The target was a DUF2087 domain-containing protein from Brevibacterium.

Target sequence: MTHHAGFKARIRARMRATGENFTQARSALQAERDEQLALGQAFRDKTLRSFAVGDLRLDGTLRSIPARRRQRVVILLELLHRFESDRRYSETEVNALLRSAHGDVAYLRRELIEYGFMRRAESIYWLSAERPRRWGSESQETAALEDEWFAGAEARSARSCALEDGEDSTGGPPQPLAGAQDDDAQSNSARDDHAPGPRTRPSKPVRFPPGPDLVERGHHHA

Starting minibinder, the first reference: MSDSERWARSLDPLFRRGYARGNEPLLDQAFALLGEDEDPNDEAWQSFKRRYRAMKAERRAAQ

A model of the two together, with the target as the first chain:
Amino acid sequence: MTHHAGFKARIRARMRATGENFTQARSALQAERDEQLALGQAFRDKTLRSFAVGDLRLDGTLRSIPARRRQRVVILLELLHRFESDRRYSETEVNALLRSAHGDVAYLRRELIEYGFMRRAESIYWLSAERPRRWGSESQETAALEDEWFAGAEARSARSCALEDGEDSTGGPPQPLAGAQDDDAQSNSARDDHAPGPRTRPSKPVRFPPGPDLVERGHHHA
Amino acid sequence: MSDSERWARSLDPLFRRGYARGNEPLLDQAFALLGEDEDPNDEAWQSFKRRYRAMKAERRAAQ
Repeated sequence: MTHHAGFKARIRARMRATGENFTQARSALQAERDEQLALGQAFRDKTLRSFAVGDLRLDGTLRSIPARRRQRVVILLELLHRFESDRRYSETEVNALLRSAHGDVAYLRRELIEYGFMRRAESIYWLSAERPRRWGSESQETAALEDEWFAGAEARSARSCALEDGEDSTGGPPQPLAGAQDDDAQSNSARDDHAPGPRTRPSKPVRFPPGPDLVERGHHHA
Repeated sequence: MSDSERWARSLDPLFRRGYARGNEPLLDQAFALLGEDEDPNDEAWQSFKRRYRAMKAERRAAQ
């Protein structure tokens, strides 16, 4: 993990502010992070109880799409578990993976892009490798849950690379349900002009960091 | 025990521990977020609110 140097600097800053020794300051900072995560998980559980039937990470269903941004972020993070790291998806495949969640698949797909959890180029989609930047109080509401997701993504990617180096990893990728017929109506997601839902307020452009090799300027703009 | 009661009871140790650690601003924010859209007639949530306020009063008295 890349926290080693930055986290140690925070420990030293806390030592200077409080008079605690290194072990006390480290323990206090770790306990605070654990508490933030546990409270974020409680918020997730409440949101899922209100909006979900079954397991959204697999094939669960939304009773409705939350209007509040922080609840919607919880839902989106659950849906991200349906996708594999280091895999590219067509729009039809994305729609098939999201189909059980809600009838407005195009809205969910657009929100995944808008919040920076997935990237898109030329109608090809993939999971974002790095946490997008947020501004103001919006970044604080679900920060622990976003950190949990992206930390898990880093660990999964590292194991995948190690397996490829040391063993035959020819297990076929799980196949999305490509070719679902109603995907034709949803393959035009570009017509929504990537406009966010009416309840989002970030007017600032969100620059997502480039994914490995997938953002190499391969898409041509006119 | 209902899922709502189980969920609300799971908050007790989180908030009690957070107060013991002096994390009151974090807990105030979490309480506001966890309380959004809760039904005022939901007995599980209302019971937690009373326990939360009691925990907060205990901390203030101990300071």

All structures and effects on binding described here were computed, not measured.

## Round 1: D37E and E38D

Two neighbouring acids in the binder's loop traded places. D37 had formed a salt bridge with target R68, and E38 with target K46 and R49. The swap was predicted to weaken binding. E37 still paired with R68, but D38 made no lasting contact, probably because aspartate reaches one carbon less far. Binder S4 gained a hydrogen bond to target R49, while binder W7 lost its packing there and binder E36 lost its backbone hydrogen bond to target K46.

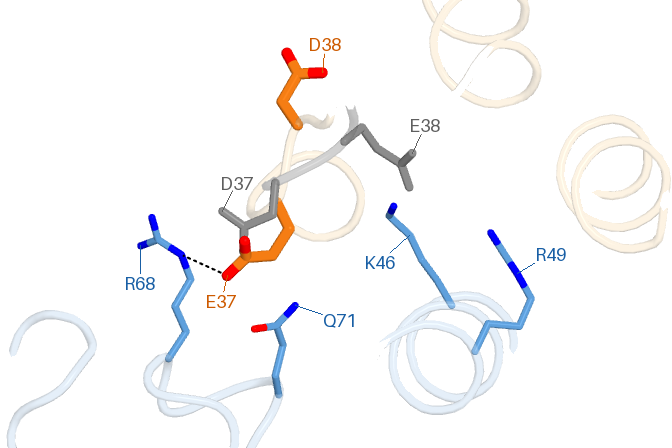
D37E and E38D with target K46, R49 and R68, showing old side chains in gray, new ones in orange and target residues in blue. Throughout, dashed lines are the polar contacts of just the one model drawn; the description keeps to bonds found in a majority of the models.

## Round 2: S4A and R17V

In the binder's first helix, S4 had grazed target R49, and R17 had formed a salt bridge with target E35. With both mutated, the modelled interface deteriorated sharply, and the binder could not be placed reliably. Losing a charge pair and putting a β-branched valine in a helix were plausible causes, though S4A may have contributed.

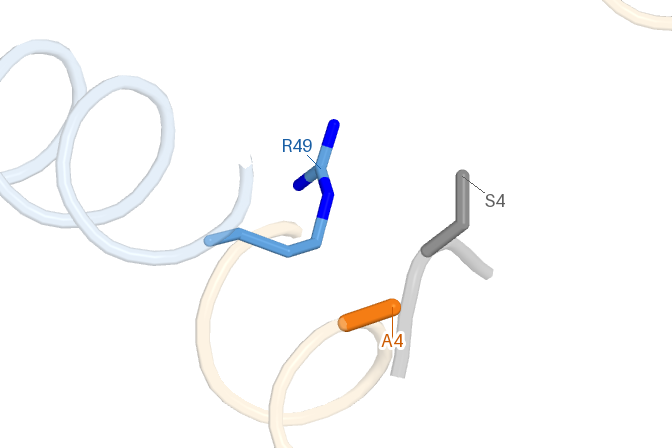
S4A beside target R49, with the variant overlaid on the reference pose.

## Round 3: L34V and D37N

L34, in the binder's second helix, had rested against target A42 and F43, while loop residue D37 had paired with target R68. These mutations were predicted to weaken binding greatly. No dependable binding mode emerged. The shorter valine may have underfilled the hydrophobic patch, and neutral asparagine could not supply a salt bridge.

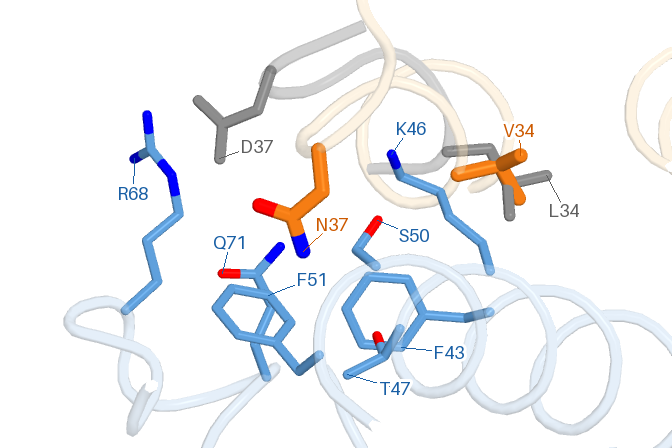
L34V and D37N superimposed on the reference pose, with target F43, K46 and R68.

## Round 4: F15P and E36Q

Binder F15, in the first helix, had contacted target L39. In the loop, E36 had made salt bridges to target R68 and R70 and a backbone hydrogen bond to target K46. A large deterioration of the modelled interface followed, leaving the binder's position uncertain. Proline probably disturbed the helix, and glutamine removed a charge facing two arginines; either might have been enough.

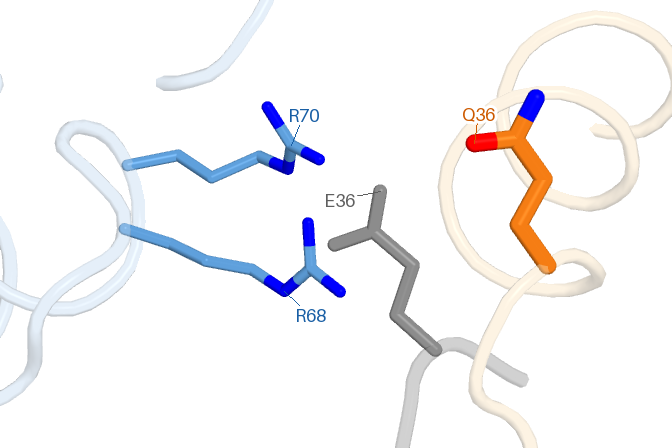
E36Q with target R68 and R70, shown on the reference pose.

## Round 5: L14I and D37N

L14, in the binder's first helix, had lain against target A38 and L39, and D37 had been the loop's partner for target R68. The pair was predicted to weaken binding. I14 kept both hydrophobic neighbours, whereas N37 only brushed R68. That made the missing charge the likelier cause.

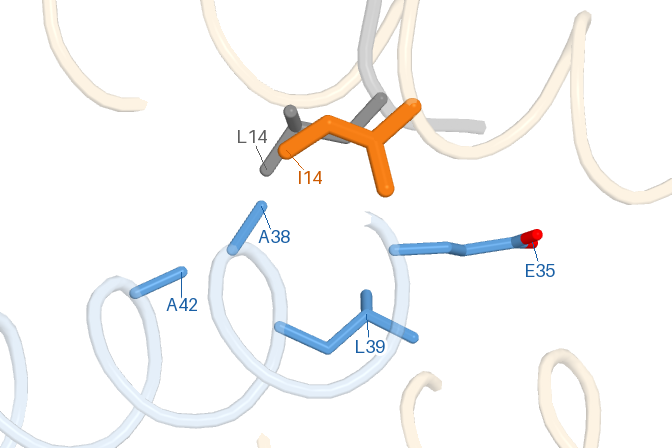
L14I among target E35, A38, L39 and A42.

## Round 6: E36D and E38Q

Both mutations fell in the binder's loop, where E36 had engaged target K46, R68 and R70, and E38 had paired with target K46 and R49. The modelled interface deteriorated markedly. D36 retained both arginine salt bridges but lost the backbone hydrogen bond and the packing against R68, and Q38 hardly reached K46. Binder L33 and L34 also came away from target F43 and A42, respectively, suggesting that the loop helped seat the second helix.

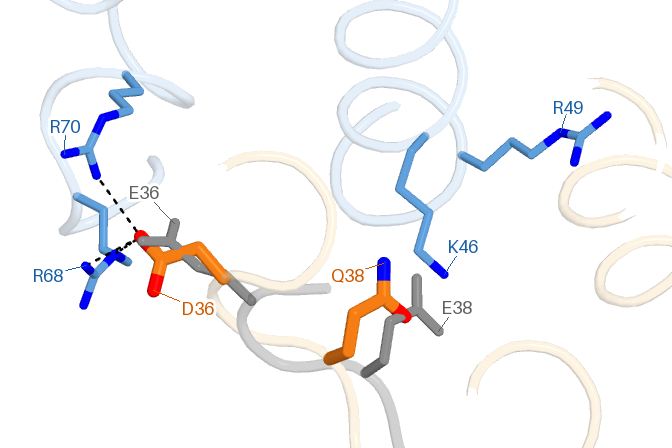
E36D and E38Q with target K46, R49, R68 and R70.

## Round 7: W7Y and L34D

In the binder's first helix, W7 had hydrogen-bonded to the backbone of target A42 and lain along target D45, K46 and R49. L34, in the second, had covered target A42 and F43. Predicted binding became much weaker, with no trustworthy arrangement of the two chains. A carboxylate would be costly to bury on that nonpolar patch, and tyrosine may have been a poor substitute for the broader indole.

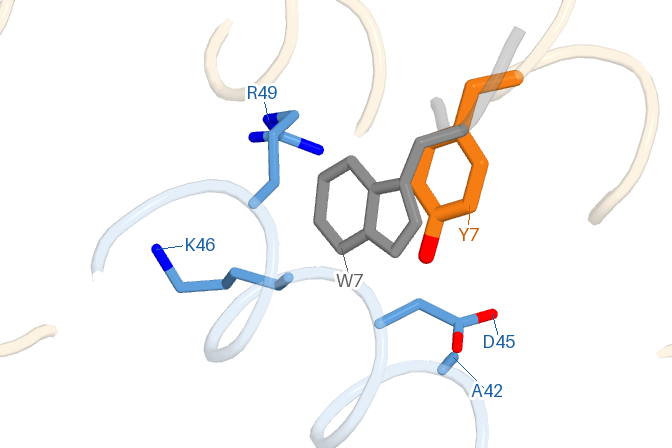
W7Y overlaid on the reference pose, with target A42, D45, K46 and R49.

## Round 8: R17E and A30L

Binder R17 had paired with target E35 from the first helix, and A30 had sat against target L39 from the second. Together, the mutations were predicted to weaken binding severely. The complex was too uncertain for contacts to be assigned. E17 may have been repelled by E35, and leucine may have crowded a space that suited alanine.

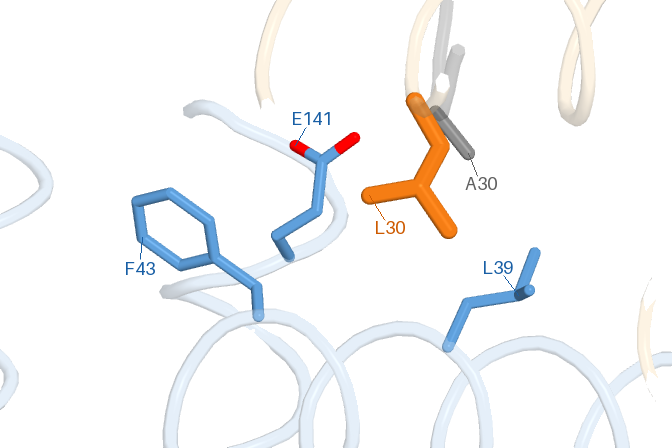
A30L with target L39, F43 and E141.

## Round 9: E36D and D37P

In the binder's loop, E36 and D37 had shared target R68, with E36 also holding target R70 and K46. Shortening one and replacing the other with proline made the modelled interface deteriorate greatly. The binder found no well-defined position. Proline removed a charge and probably restricted the loop's shape, perhaps compounding the shorter reach of D36.

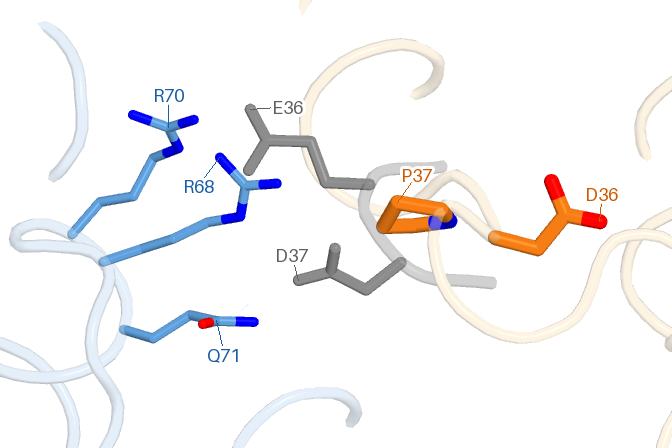
E36D and D37P placed on the reference pose, beside target R68, R70 and Q71.

## Round 10: S4R and G18Y

Two small residues in the binder's first helix became large ones. S4 had made only glancing contact with target R49, as had G18 with target E35. The change was predicted to weaken binding substantially, and it yielded no reliable complex. Repulsion between R4 and target R49, or crowding by the tyrosine ring, could have been responsible.

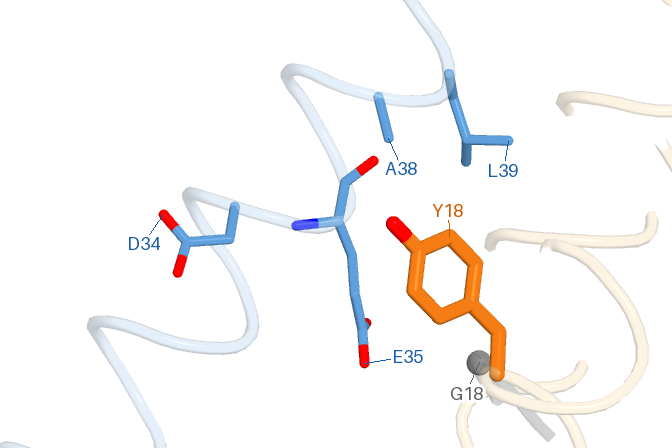
G18Y with target D34, E35, A38 and L39.

## Round 11: Q29M and E38N

Q29, in the binder's second helix, had skimmed target Q140, and loop residue E38 had bridged target K46 and R49. The modelled interface deteriorated steeply. M29 had no persistent partner, and N38 scarcely met K46. Although binder D37 gained packing against target F43, the binder lost the same L33 and L34 packing and E36 backbone hydrogen bond as in round 6. Both rounds neutralized position 38, which pointed to its charge as a support for this region.

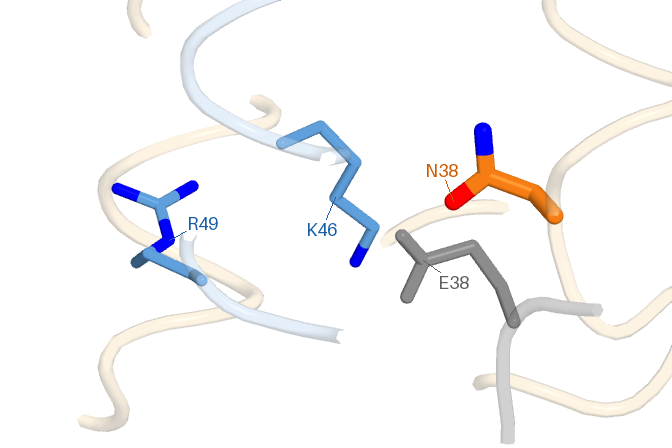
E38N beside target K46 and R49.

## Round 12: L14I and Q29R

The starting design was still the reference. Its L14 had contacted target A38 and L39 from the first helix, and its Q29 had just reached target Q140 from the second. This combination was predicted to strengthen binding, and both mutations entered the new reference. The contacts did not explain the gain: I14 kept the same partners, and R29 still only grazed Q140. The contrast with round 5 suggested that the mutation accompanying L14I mattered.

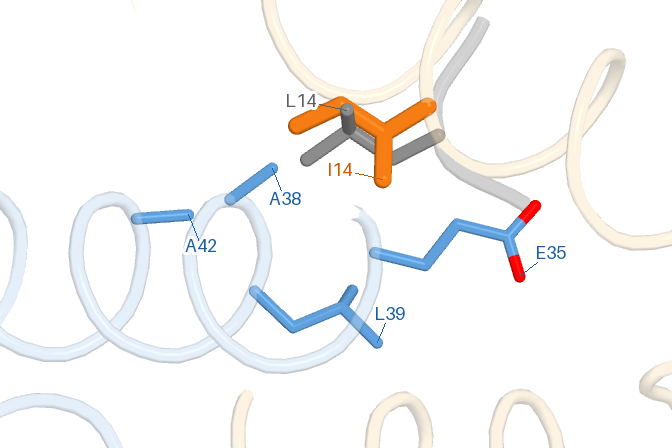
L14I with target E35, A38, L39 and A42.

## Round 13: D3L and I14L

Binder D3, at the beginning of the first helix, had no stable contact with the target, while I14 had rested on target A38 and L39. With leucine at both positions, the modelled interface deteriorated, and the round 12 reference stayed. L3 lightly touched target R49, and L14 kept the same neighbours as isoleucine. The contacts offered no clear cause, although an acid near a helix's N-terminus often stabilizes it.

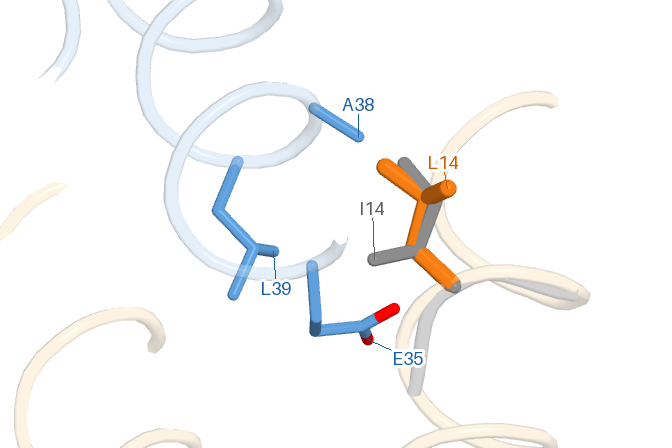
I14L with target E35, A38 and L39, with the reference binder overlaid on the new pose.

## Round 14: I14L and G18A

These sites lay a turn apart in the binder's first helix, where I14 had met target A38 and L39 and G18 had brushed target E35. The mutations were predicted to weaken binding. L14 kept its partners, and A18 settled against E35. Binder N23 gained a hydrogen bond to target E32, and binder D37 gained packing against target R68, but binder L33 lost target E141. The added contacts may have reflected a less favorable seating of the binder.

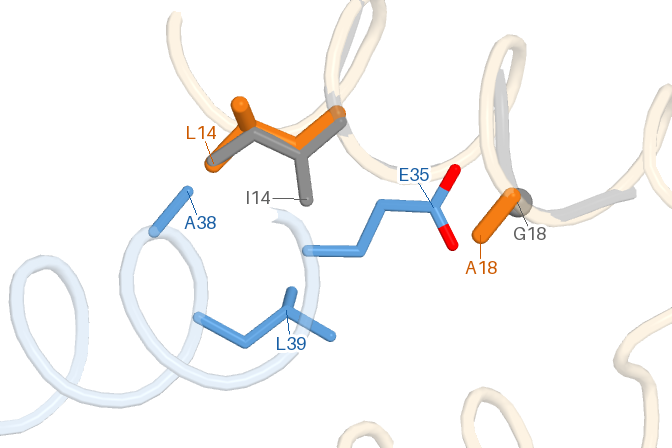
I14L and G18A with target E35, A38 and L39.

## Round 15: G18N and R21Y

Late in the binder's first helix, G18 had been in marginal contact with target E35, while R21 had formed a salt bridge with it and leaned on target A31. Here the modelled interface deteriorated heavily. N18 hydrogen-bonded to E35, both new side chains lay against it, and the binder's acidic loop gained contacts with target R68 and K46. These apparently could not offset the lost arginine interactions, or the added bulk at position 18 carried its own cost.

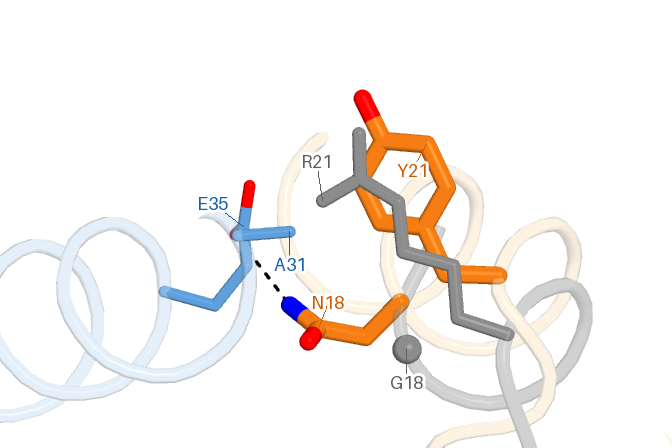
G18N and R21Y with target A31 and E35.

## Round 16: L33S and E36K

In the reference, L33 of the second helix had nestled among target F43, R70 and E141. Loop residue E36 had a salt bridge to target R70 and a backbone hydrogen bond to target K46. Replacing them was predicted to weaken binding by a wide margin.

S33 made hydrogen bonds to R70 and E141 but gave up the packing, and K36 hardly touched R70. Binder D37 and D42 gained contacts with target R68 and K46, respectively, while binder L26 lost target L39 and binder L34 lost target A42 and K46. Reduced hydrophobic cover and a positive charge facing arginines probably outweighed the new polar contacts.

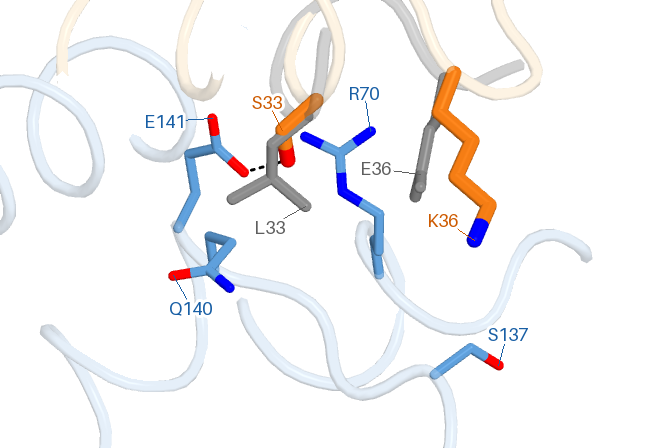
L33S and E36K with target R70, Q140 and E141, with the reference binder superimposed on the new pose.

## Round 17: P13I and I14L

P13 had sat within the binder's first helix without a consistent target contact, next to I14 on target A38 and L39. The modelled interface improved, and both mutations were kept.

I13 just reached A38, and L14 retained both partners. Binder R6 gained packing against target D45, as did binder W7 and S10 against target A42. Meanwhile, W7 lost its hydrogen bond to the A42 backbone, binder F15 lost target L39, and binder L26 lost target Q36. Removing proline may have let a more regular helix settle onto the target. I14L had also appeared in two rejected variants, so P13I seemed the likelier contributor, but it was never tested alone.

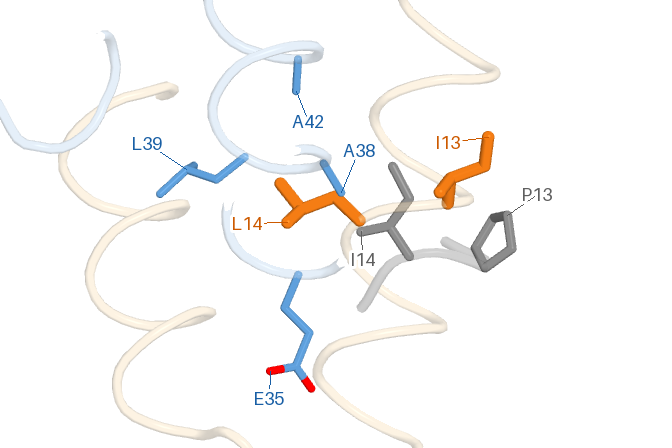
P13I and I14L with target E35, A38, L39 and A42.

## The final design and what the predictions favored

The round 17 design was the best overall. It differed from the start only by P13I and Q29R, yet was predicted to bind far more strongly, with a confidently modelled interface.

Final sequence: MSDSERWARSLDILFRRGYARGNEPLLDRAFALLGEDEDPNDEAWQSFKRRYRAMKAERRAAQ

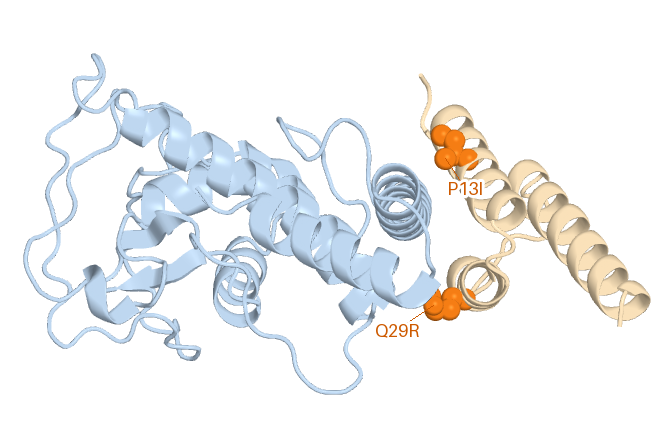
The final complex, with the target in pale blue, the binder in pale orange and the side chains changed by P13I and Q29R as orange spheres.

Because mutations always came in pairs, the preferences of single positions remained inferences. At the centre, the predictions favored hydrophobic cover for target A38, L39, A42 and F43, supplied by binder L14, L26, L33 and L34, with the large aromatic W7 alongside. Both leucine and isoleucine at position 14 appeared in improved designs.

On either side, they favored complementary charge. Binder E36 and D37 paired with the target's R68 and R70 patch, and binder D42 with target R49. Every variant that replaced binder E38 fared worse, although its salt bridges were absent from the final model. At the acidic end, binder R21 paired with target E32 and E35 despite lying near target R14. Binder N23 hydrogen-bonded to target E35, and binder R17 to the backbone of target D34.

The predictions disfavored variants that neutralized or reversed the binder loop's charges, removed R17 or R21, put smaller or polar residues at 33 or 34, enlarged G18 or A30, or introduced proline at 15 or 37. They favored a first helix free of proline and a leucine-rich face, flanked by arginines toward the target's acids and an acidic loop toward its arginines.